Q: The target is a DUF1033 family protein from the Terrabacteria group: MWTVTKIRADYEGWWLFSDWPENIVEKYQYQDFDDMFKHYQQLINQCKVQFDNYVTGKYNIYAFYNNCDMNYCEDCEEDLQIFYSFIVLQNNEVYYKLPIID

The starting design is an 81-residue minibinder: QREAILKIMGQIAQVAIEEGLLDVSPEEFLAFMEENAPYLVRVVRAEADENGGSSNVDELSPAEQREVYRRAAEKGIEMLR

The two are predicted to dock like this:
Amino acid sequence: MWTVTKIRADYEGWWLFSDWPENIVEKYQYQDFDDMFKHYQQLINQCKVQFDNYVTGKYNIYAFYNNCDMNYCEDCEEDLQIFYSFIVLQNNEVYYKLPIID
Amino acid sequence: QREAILKIMGQIAQVAIEEGLLDVSPEEFLAFMEENAPYLVRVVRAEADENGGSSNVDELSPAEQREVYRRAAEKGIEMLR
């Protein structure tokens, strides 16, 4: 079972803090990798057009963001950038081996 | 509150060095922590809450405090790699 999760957080998705699932805003499930990866590629390519910026980091995870879309972090006493990232799960565990998407 | 953040960063670094956790230079780790301080502060406060029942790490026992800082150091090292 494969799952694509879209998370909205004030950190890039590859940090995978212990509470990261609380930030899931969209979730899609698939039986096999090929169906999952086809839709994942479509989501990434759509976001490349829809957002002002993106960065790619650890595990080839993308984090998309718009200028000035910030959240105040009281613990940090500063504004943090809001990122939209996609985290893929294999059998409910994070899948770390995503290829880069051009 | 800046001083509290700097204290947290210093404690993470001290524990990482004392326990031999670093596989990079201390200078490289300190630069990484400085760039990502908000995330590491969040780790410390979340670990303090999970392990000691208070997000204020100063309210924990010395042993609990050291464990919190060690876990934060491990997370920072993991992300730096």

Where do they meet?

A: The target offers an aromatic patch of Tyr11, Trp14, Trp15 and Phe17, along with the acidic Asp10, Glu12, Asp75 and Glu77. The binder covers this site mainly with its second and third helices. All structures and shifts in binding here come from computation, not measurement.

Q: What does Gln1Lys/Tyr39Met do to the binder?

A: It ranks worse. Both residues keep some packing, but position 1 loses its hydrogen bond to target Glu77, and position 39, in the second helix, loses its bond to target Glu12. Either loss could be responsible. The start remains the parent sequence, which only a better-ranked variant replaces.

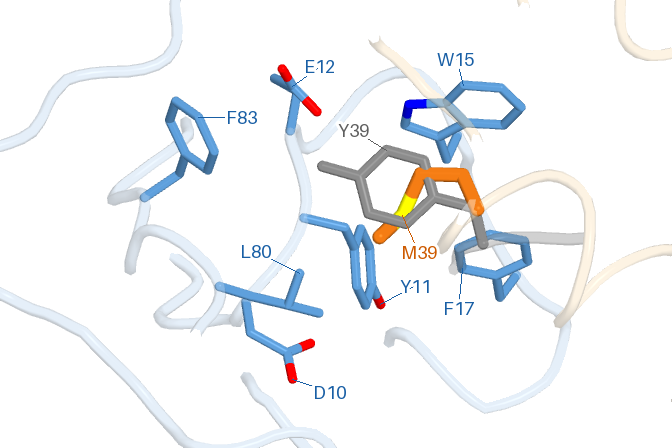
Tyr39Met, with the old side chain gray, the new one orange, and target residues including Tyr11, Glu12 and Trp15 blue. Each close-up shows one of several predicted models, with close polar atoms joined by dashes; the text follows the consensus of the predictions, so the two can differ.

Q: How about Lys75Leu, in the third helix?

A: This change is predicted to diminish binding greatly. The lysine lies against target Trp15 and Phe17 and hydrogen-bonds to the Trp15 backbone. Leucine's side chain cannot make that bond, a plausible cause, although the variant has no reliable placement to inspect.

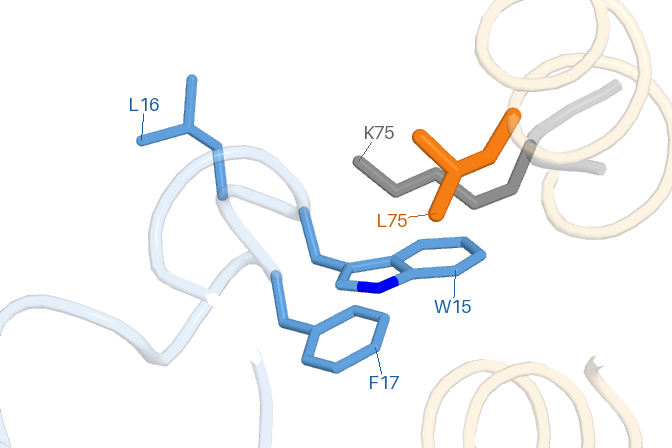
Lys75Leu beside target Trp15, Leu16 and Phe17.

Q: And Phe32Val/Met79Glu?

A: The pair ranks far worse. In the parent sequence, Phe32 touches target Trp15, while Met79 rests against target Trp14, Trp15 and Lys58. Shrinking one and charging the other may strip nonpolar cover from the tryptophans, but how this variant docks is uncertain.

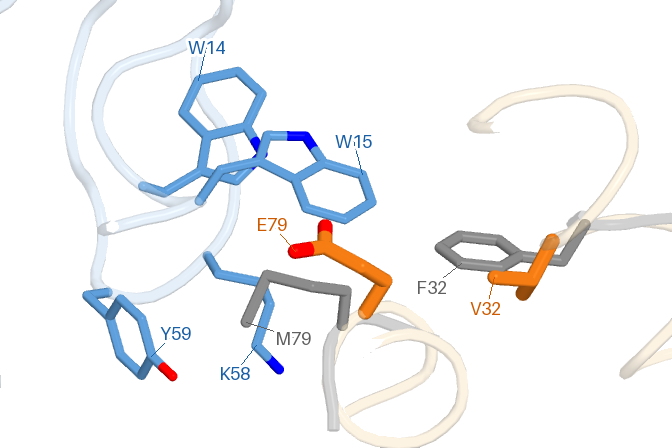
Phe32Val/Met79Glu laid onto the parent's pose, near target Trp14, Trp15 and Lys58.

Q: What happens with Gln1Ser?

A: It is predicted to boost binding. Glutamine packs against target Glu77 and hydrogen-bonds to it, whereas serine bonds to the same residue through its own backbone. A long side chain therefore seems unnecessary at this terminus. Ser1 enters the parent sequence.

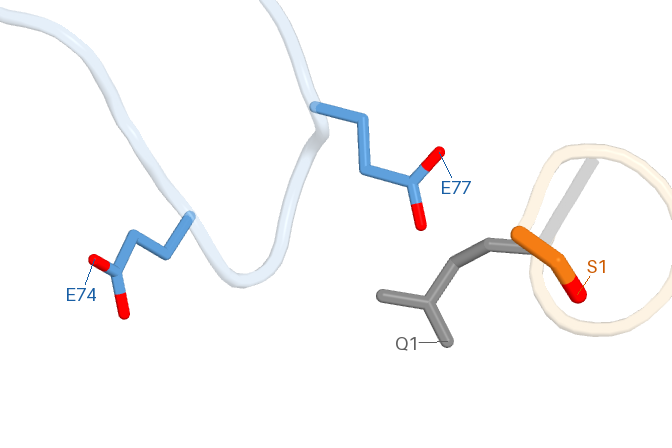
Gln1Ser with target Glu74 and Glu77.

Q: Where does Phe32Ile/Tyr39Asn rank?

A: Far worse. Ile32 has no stable hold on target Trp15, and Asn39 keeps target Trp15 and Phe17 but loses Tyr11 and Glu12. The binder shifts, and its Met79 leaves target Trp14. Removing both rings probably takes away surface that seats the helix.

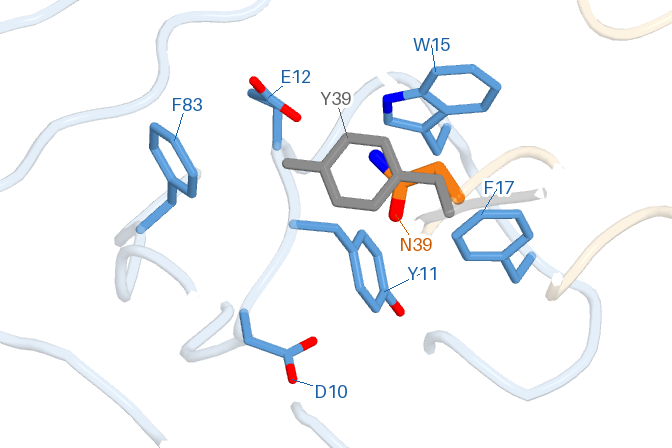
Tyr39Asn among target Tyr11, Glu12, Trp15 and Phe17.

Q: What about Pro38Ala/Val43Ala?

A: This step ranks better, and both changes carry forward. The alanines preserve the old packing, position 38 against target Cys76, Glu78 and Leu80, and position 43 against target Phe17. Elsewhere, binder Glu50 gains a hydrogen bond to target Ser18, and binder Lys75 gains one to the backbone of target Leu16. Alanine suits a helix better than proline or valine and may allow a closer fit, though neither change is isolated.

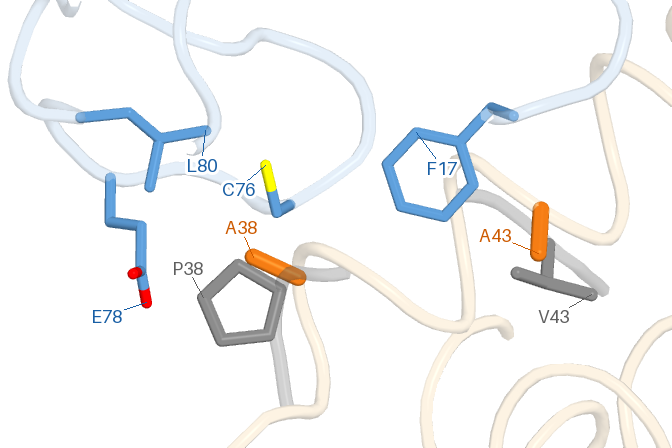
Pro38Ala/Val43Ala with target Phe17, Cys76, Glu78 and Leu80.

Q: How does Ala46Ser/Met79Leu fare?

A: Predicted binding diminishes sharply. Position 46 trades packing against target Asp19 for a hydrogen bond, and Leu79 touches the same residues as methionine. Binder Val41 and Lys75 lose touch with target Asp75 and Phe17, respectively, but the contacts do not readily explain so large a drop.

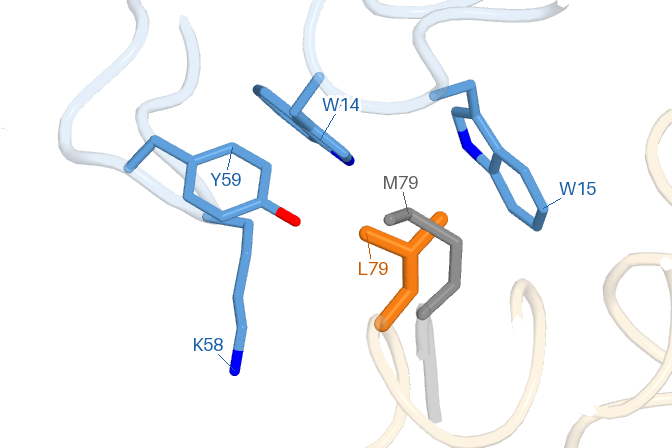
Met79Leu beside target Trp14, Trp15 and Lys58.

Q: And reversing a charge with Asp49Arg?

A: That is predicted to boost binding, so Arg49 joins the parent sequence. The aspartate has no lasting partner on the target, while arginine forms a salt bridge to target Asp75. Binder Arg45 gives up its own bridge to that residue and bonds to its backbone instead. A long, positive side chain likely suits this acidic loop better than another acid.

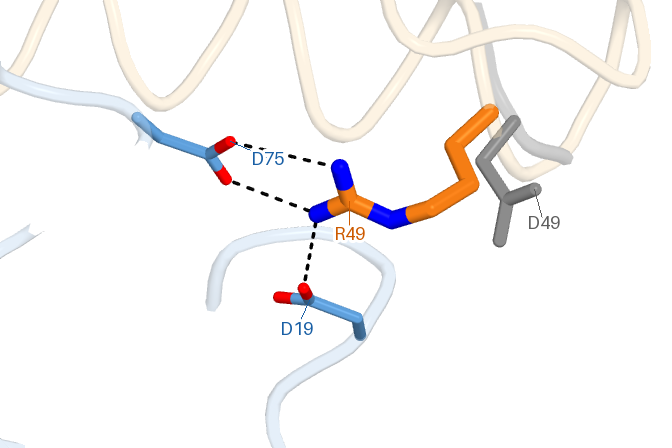
Asp49Arg with target Asp19 and Asp75.

Q: What comes of Arg42Pro/Lys75Arg?

A: It ranks much worse, and no dependable complex emerges. Proline removes binder Arg42's salt bridge to target Asp10 and may distort the second helix. Arginine at 75 could in principle still bond to the target backbone, but its effect cannot be separated here.

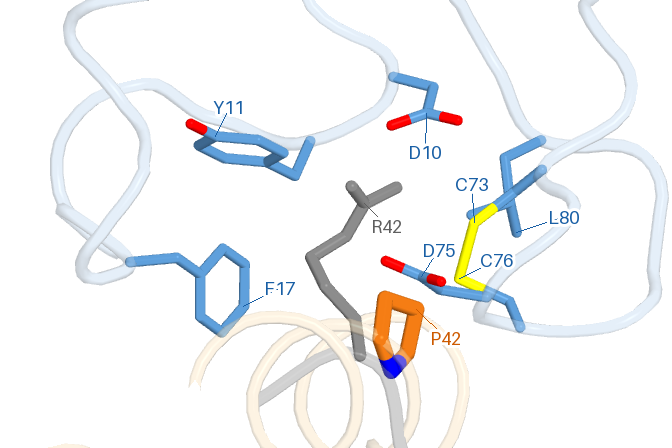
Arg42Pro laid onto the parent's pose, near target Asp10, Tyr11 and Cys76.

Q: What does Tyr39Leu do?

A: The design ranks worse. Leucine still meets target Tyr11 and Trp15, but loses Phe17, Leu80 and the hydrogen bond to Glu12. Being hydrophobic seems to supply only part of what tyrosine offers.

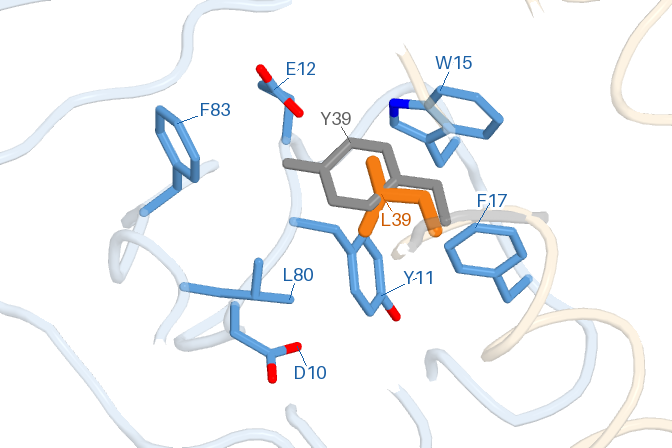
Tyr39Leu among target Tyr11, Glu12, Trp15, Phe17 and Leu80.

Q: And Met79Glu by itself?

A: It is predicted to diminish binding severely. Glutamate hydrogen-bonds to target Trp14 and still touches Trp15, but lacks methionine's packing against Trp14 and Lys58. The new bond probably cannot repay the cost of putting a charge against this aromatic surface.

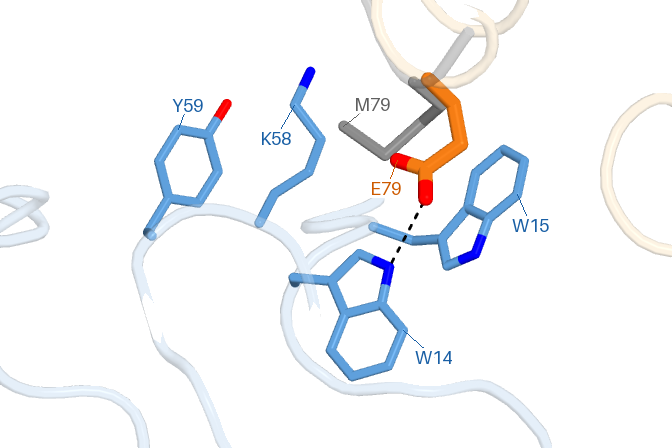
Met79Glu beside target Trp14, Trp15 and Lys58.

Q: How does Arg42Ala compare with the parent sequence?

A: It ranks far worse, with its position on the target unresolved. Arginine pairs with target Asp10 and lies along Tyr11, Phe17 and Cys76. Since alanine is comfortable in a helix, the result points to the missing charge and reach of the side chain.

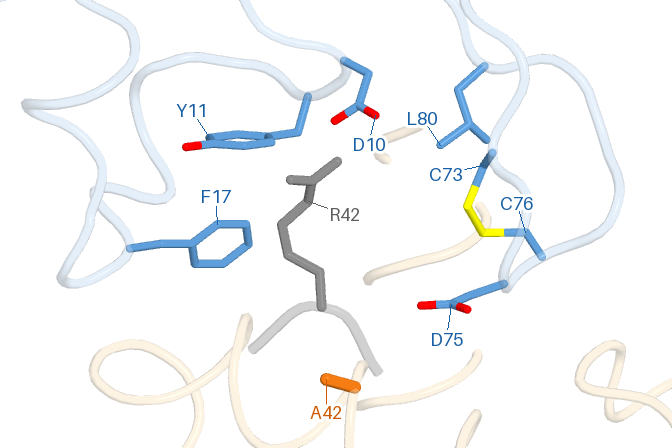
Arg42Ala with target Asp10, Tyr11, Phe17 and Cys76.

Q: What about Tyr39Asp/Met79Leu?

A: Binding is predicted to diminish greatly. The variant cannot be placed with confidence, but aspartate would remove the ring that meets the target's aromatic patch and put a negative charge near its Glu12. Leu79 may contribute too.

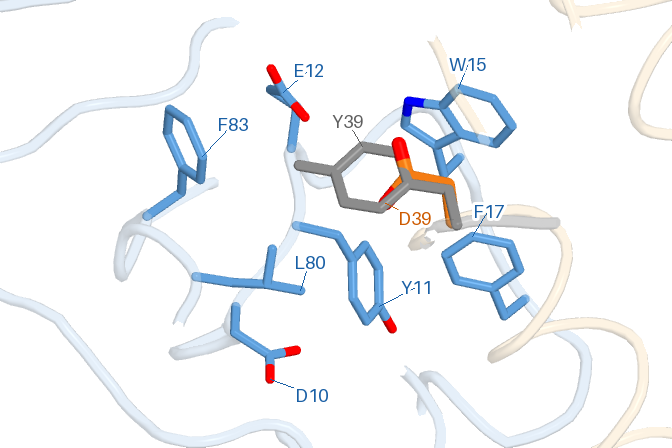
Tyr39Asp laid onto the parent's pose, near target Asp10, Glu12 and Trp15.

Q: And Met79Trp?

A: This step ranks worse. Tryptophan keeps target Trp15, reaches Phe17 and bonds through its backbone to Lys58, but leaves Trp14. Binder Tyr39, Arg42 and Ala43 all lose some packing, suggesting that the bulky ring disturbs the seating of the second helix.

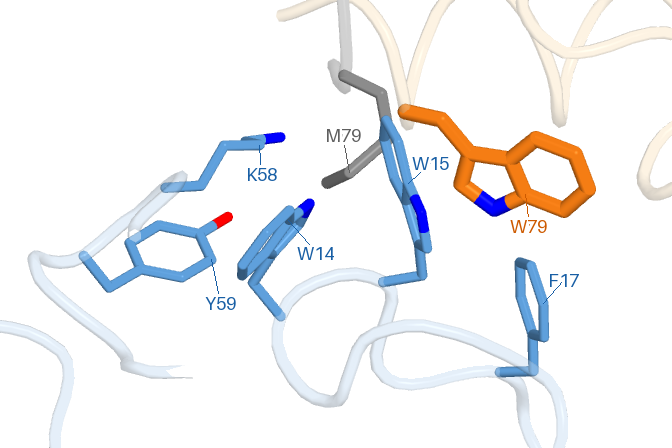
Met79Trp beside target Trp14, Trp15, Phe17 and Lys58.

Q: What is the effect of Tyr39Phe/Arg45Ser?

A: A much worse ranking. Phenylalanine retains target Trp15 and Phe17, but lacks the hydroxyl that bonds to Glu12 and also loses Tyr11 and Leu80. Serine drops arginine's links to target Asp75 and Glu77, and binder Arg49's salt bridge disappears as well. Either change could account for the decline.

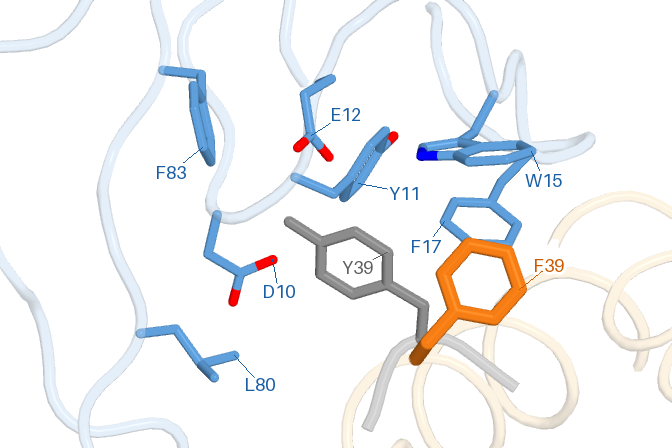
Tyr39Phe among target Tyr11, Glu12, Trp15 and Phe17.

Q: How about Val41Ala/Arg45Lys?

A: Predicted binding is essentially unchanged, and the parent sequence stays. Binder Val41 only grazes target Asp75, so alanine has little to lose. Lys45 forms a salt bridge to target Asp75, replacing arginine's bridge to Glu77 and bond to the Asp75 backbone. Either positive residue appears workable here.

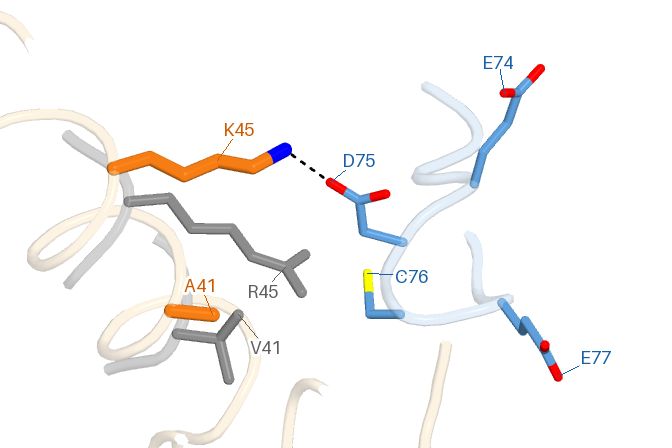
Val41Ala/Arg45Lys with target Asp75, Cys76 and Glu77.

Q: What does Arg42Pro do on its own?

A: It ranks far worse, and its placement is uncertain. Proline cannot supply arginine's salt bridge to target Asp10, lacks its reach along Tyr11, Phe17 and Cys76, and may kink the helix. This change is enough for a large drop even with binder Lys75 intact.

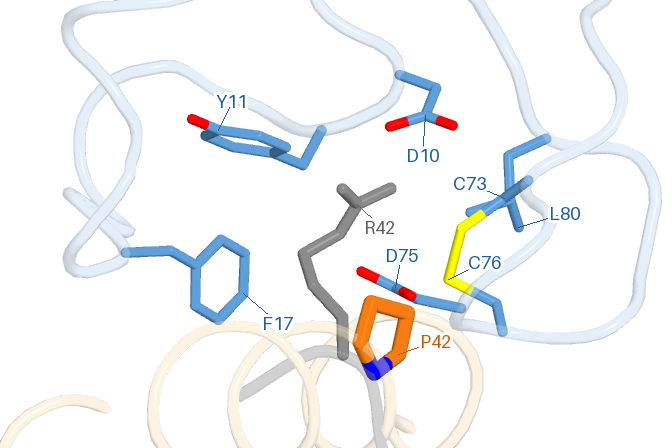
Arg42Pro laid onto the parent's pose, near target Asp10, Tyr11, Phe17 and Cys76.

Q: And Asn51Ile/Met79Ile?

A: Together they are predicted to boost binding, and both are kept. Position 51 makes no persistent target contact before or after. Ile79 stays against target Trp14 and Trp15 while losing Lys58, and binder Arg42 picks up target Cys73. Isoleucine might fit the tryptophans well at 79 or steady the helix at 51, but the contacts do not settle which matters.

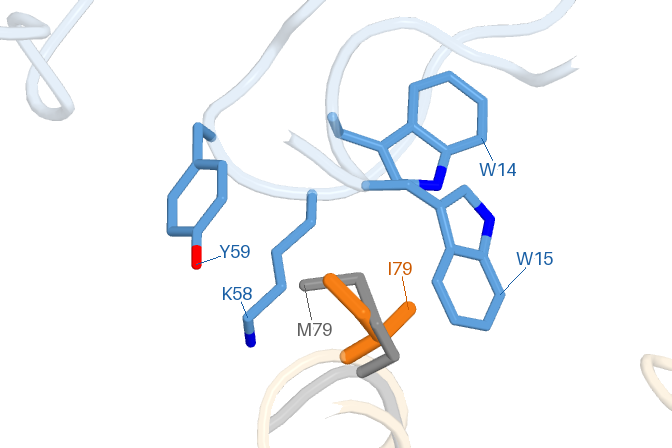
Met79Ile beside target Trp14, Trp15 and Lys58.

Q: Which design ranks best overall?

A: The one carrying Gln1Ser/Pro38Ala/Val43Ala/Asp49Arg/Asn51Ile/Met79Ile: SREAILKIMGQIAQVAIEEGLLDVSPEEFLAFMEENAAYLVRAVRAEAREIGGSSNVDELSPAEQREVYRRAAEKGIEILR

It ranks far better than the start, and its interface is predicted with confidence.

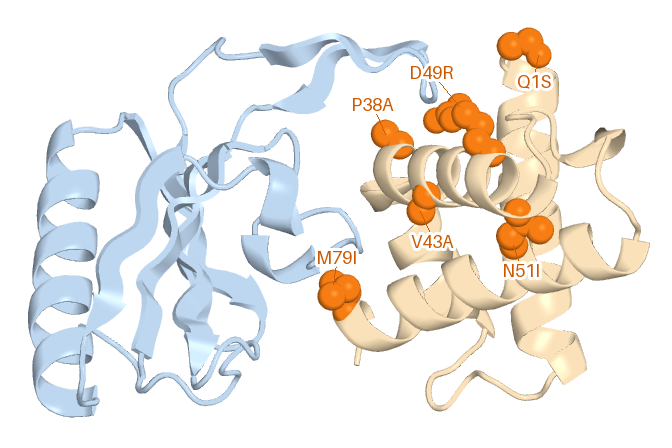
The whole final complex, with the target pale blue, the binder pale orange, and side chains that differ from the start as orange spheres.

Q: So what does this target want from a binder?

A: The predictions favor an interface carried by binder positions 39, 42, 75 and 79. Tyrosine at 39 covers the aromatic patch and bonds to target Glu12, arginine at 42 pairs with target Asp10, and lysine at 75 reaches the backbone of target Trp15 and Leu16. At 79, isoleucine or methionine suits the two tryptophans, whereas glutamate and tryptophan rank worse, as do both pairs containing leucine.

Around this core, the predictions favor positive side chains at 45 and 49 facing target Asp75, alanines at 38 and 43, serine at 1, and probably the ring of Phe32. They argue against proline or alanine at 42, leucine at 75, and giving up tyrosine's combination of ring and hydroxyl at 39.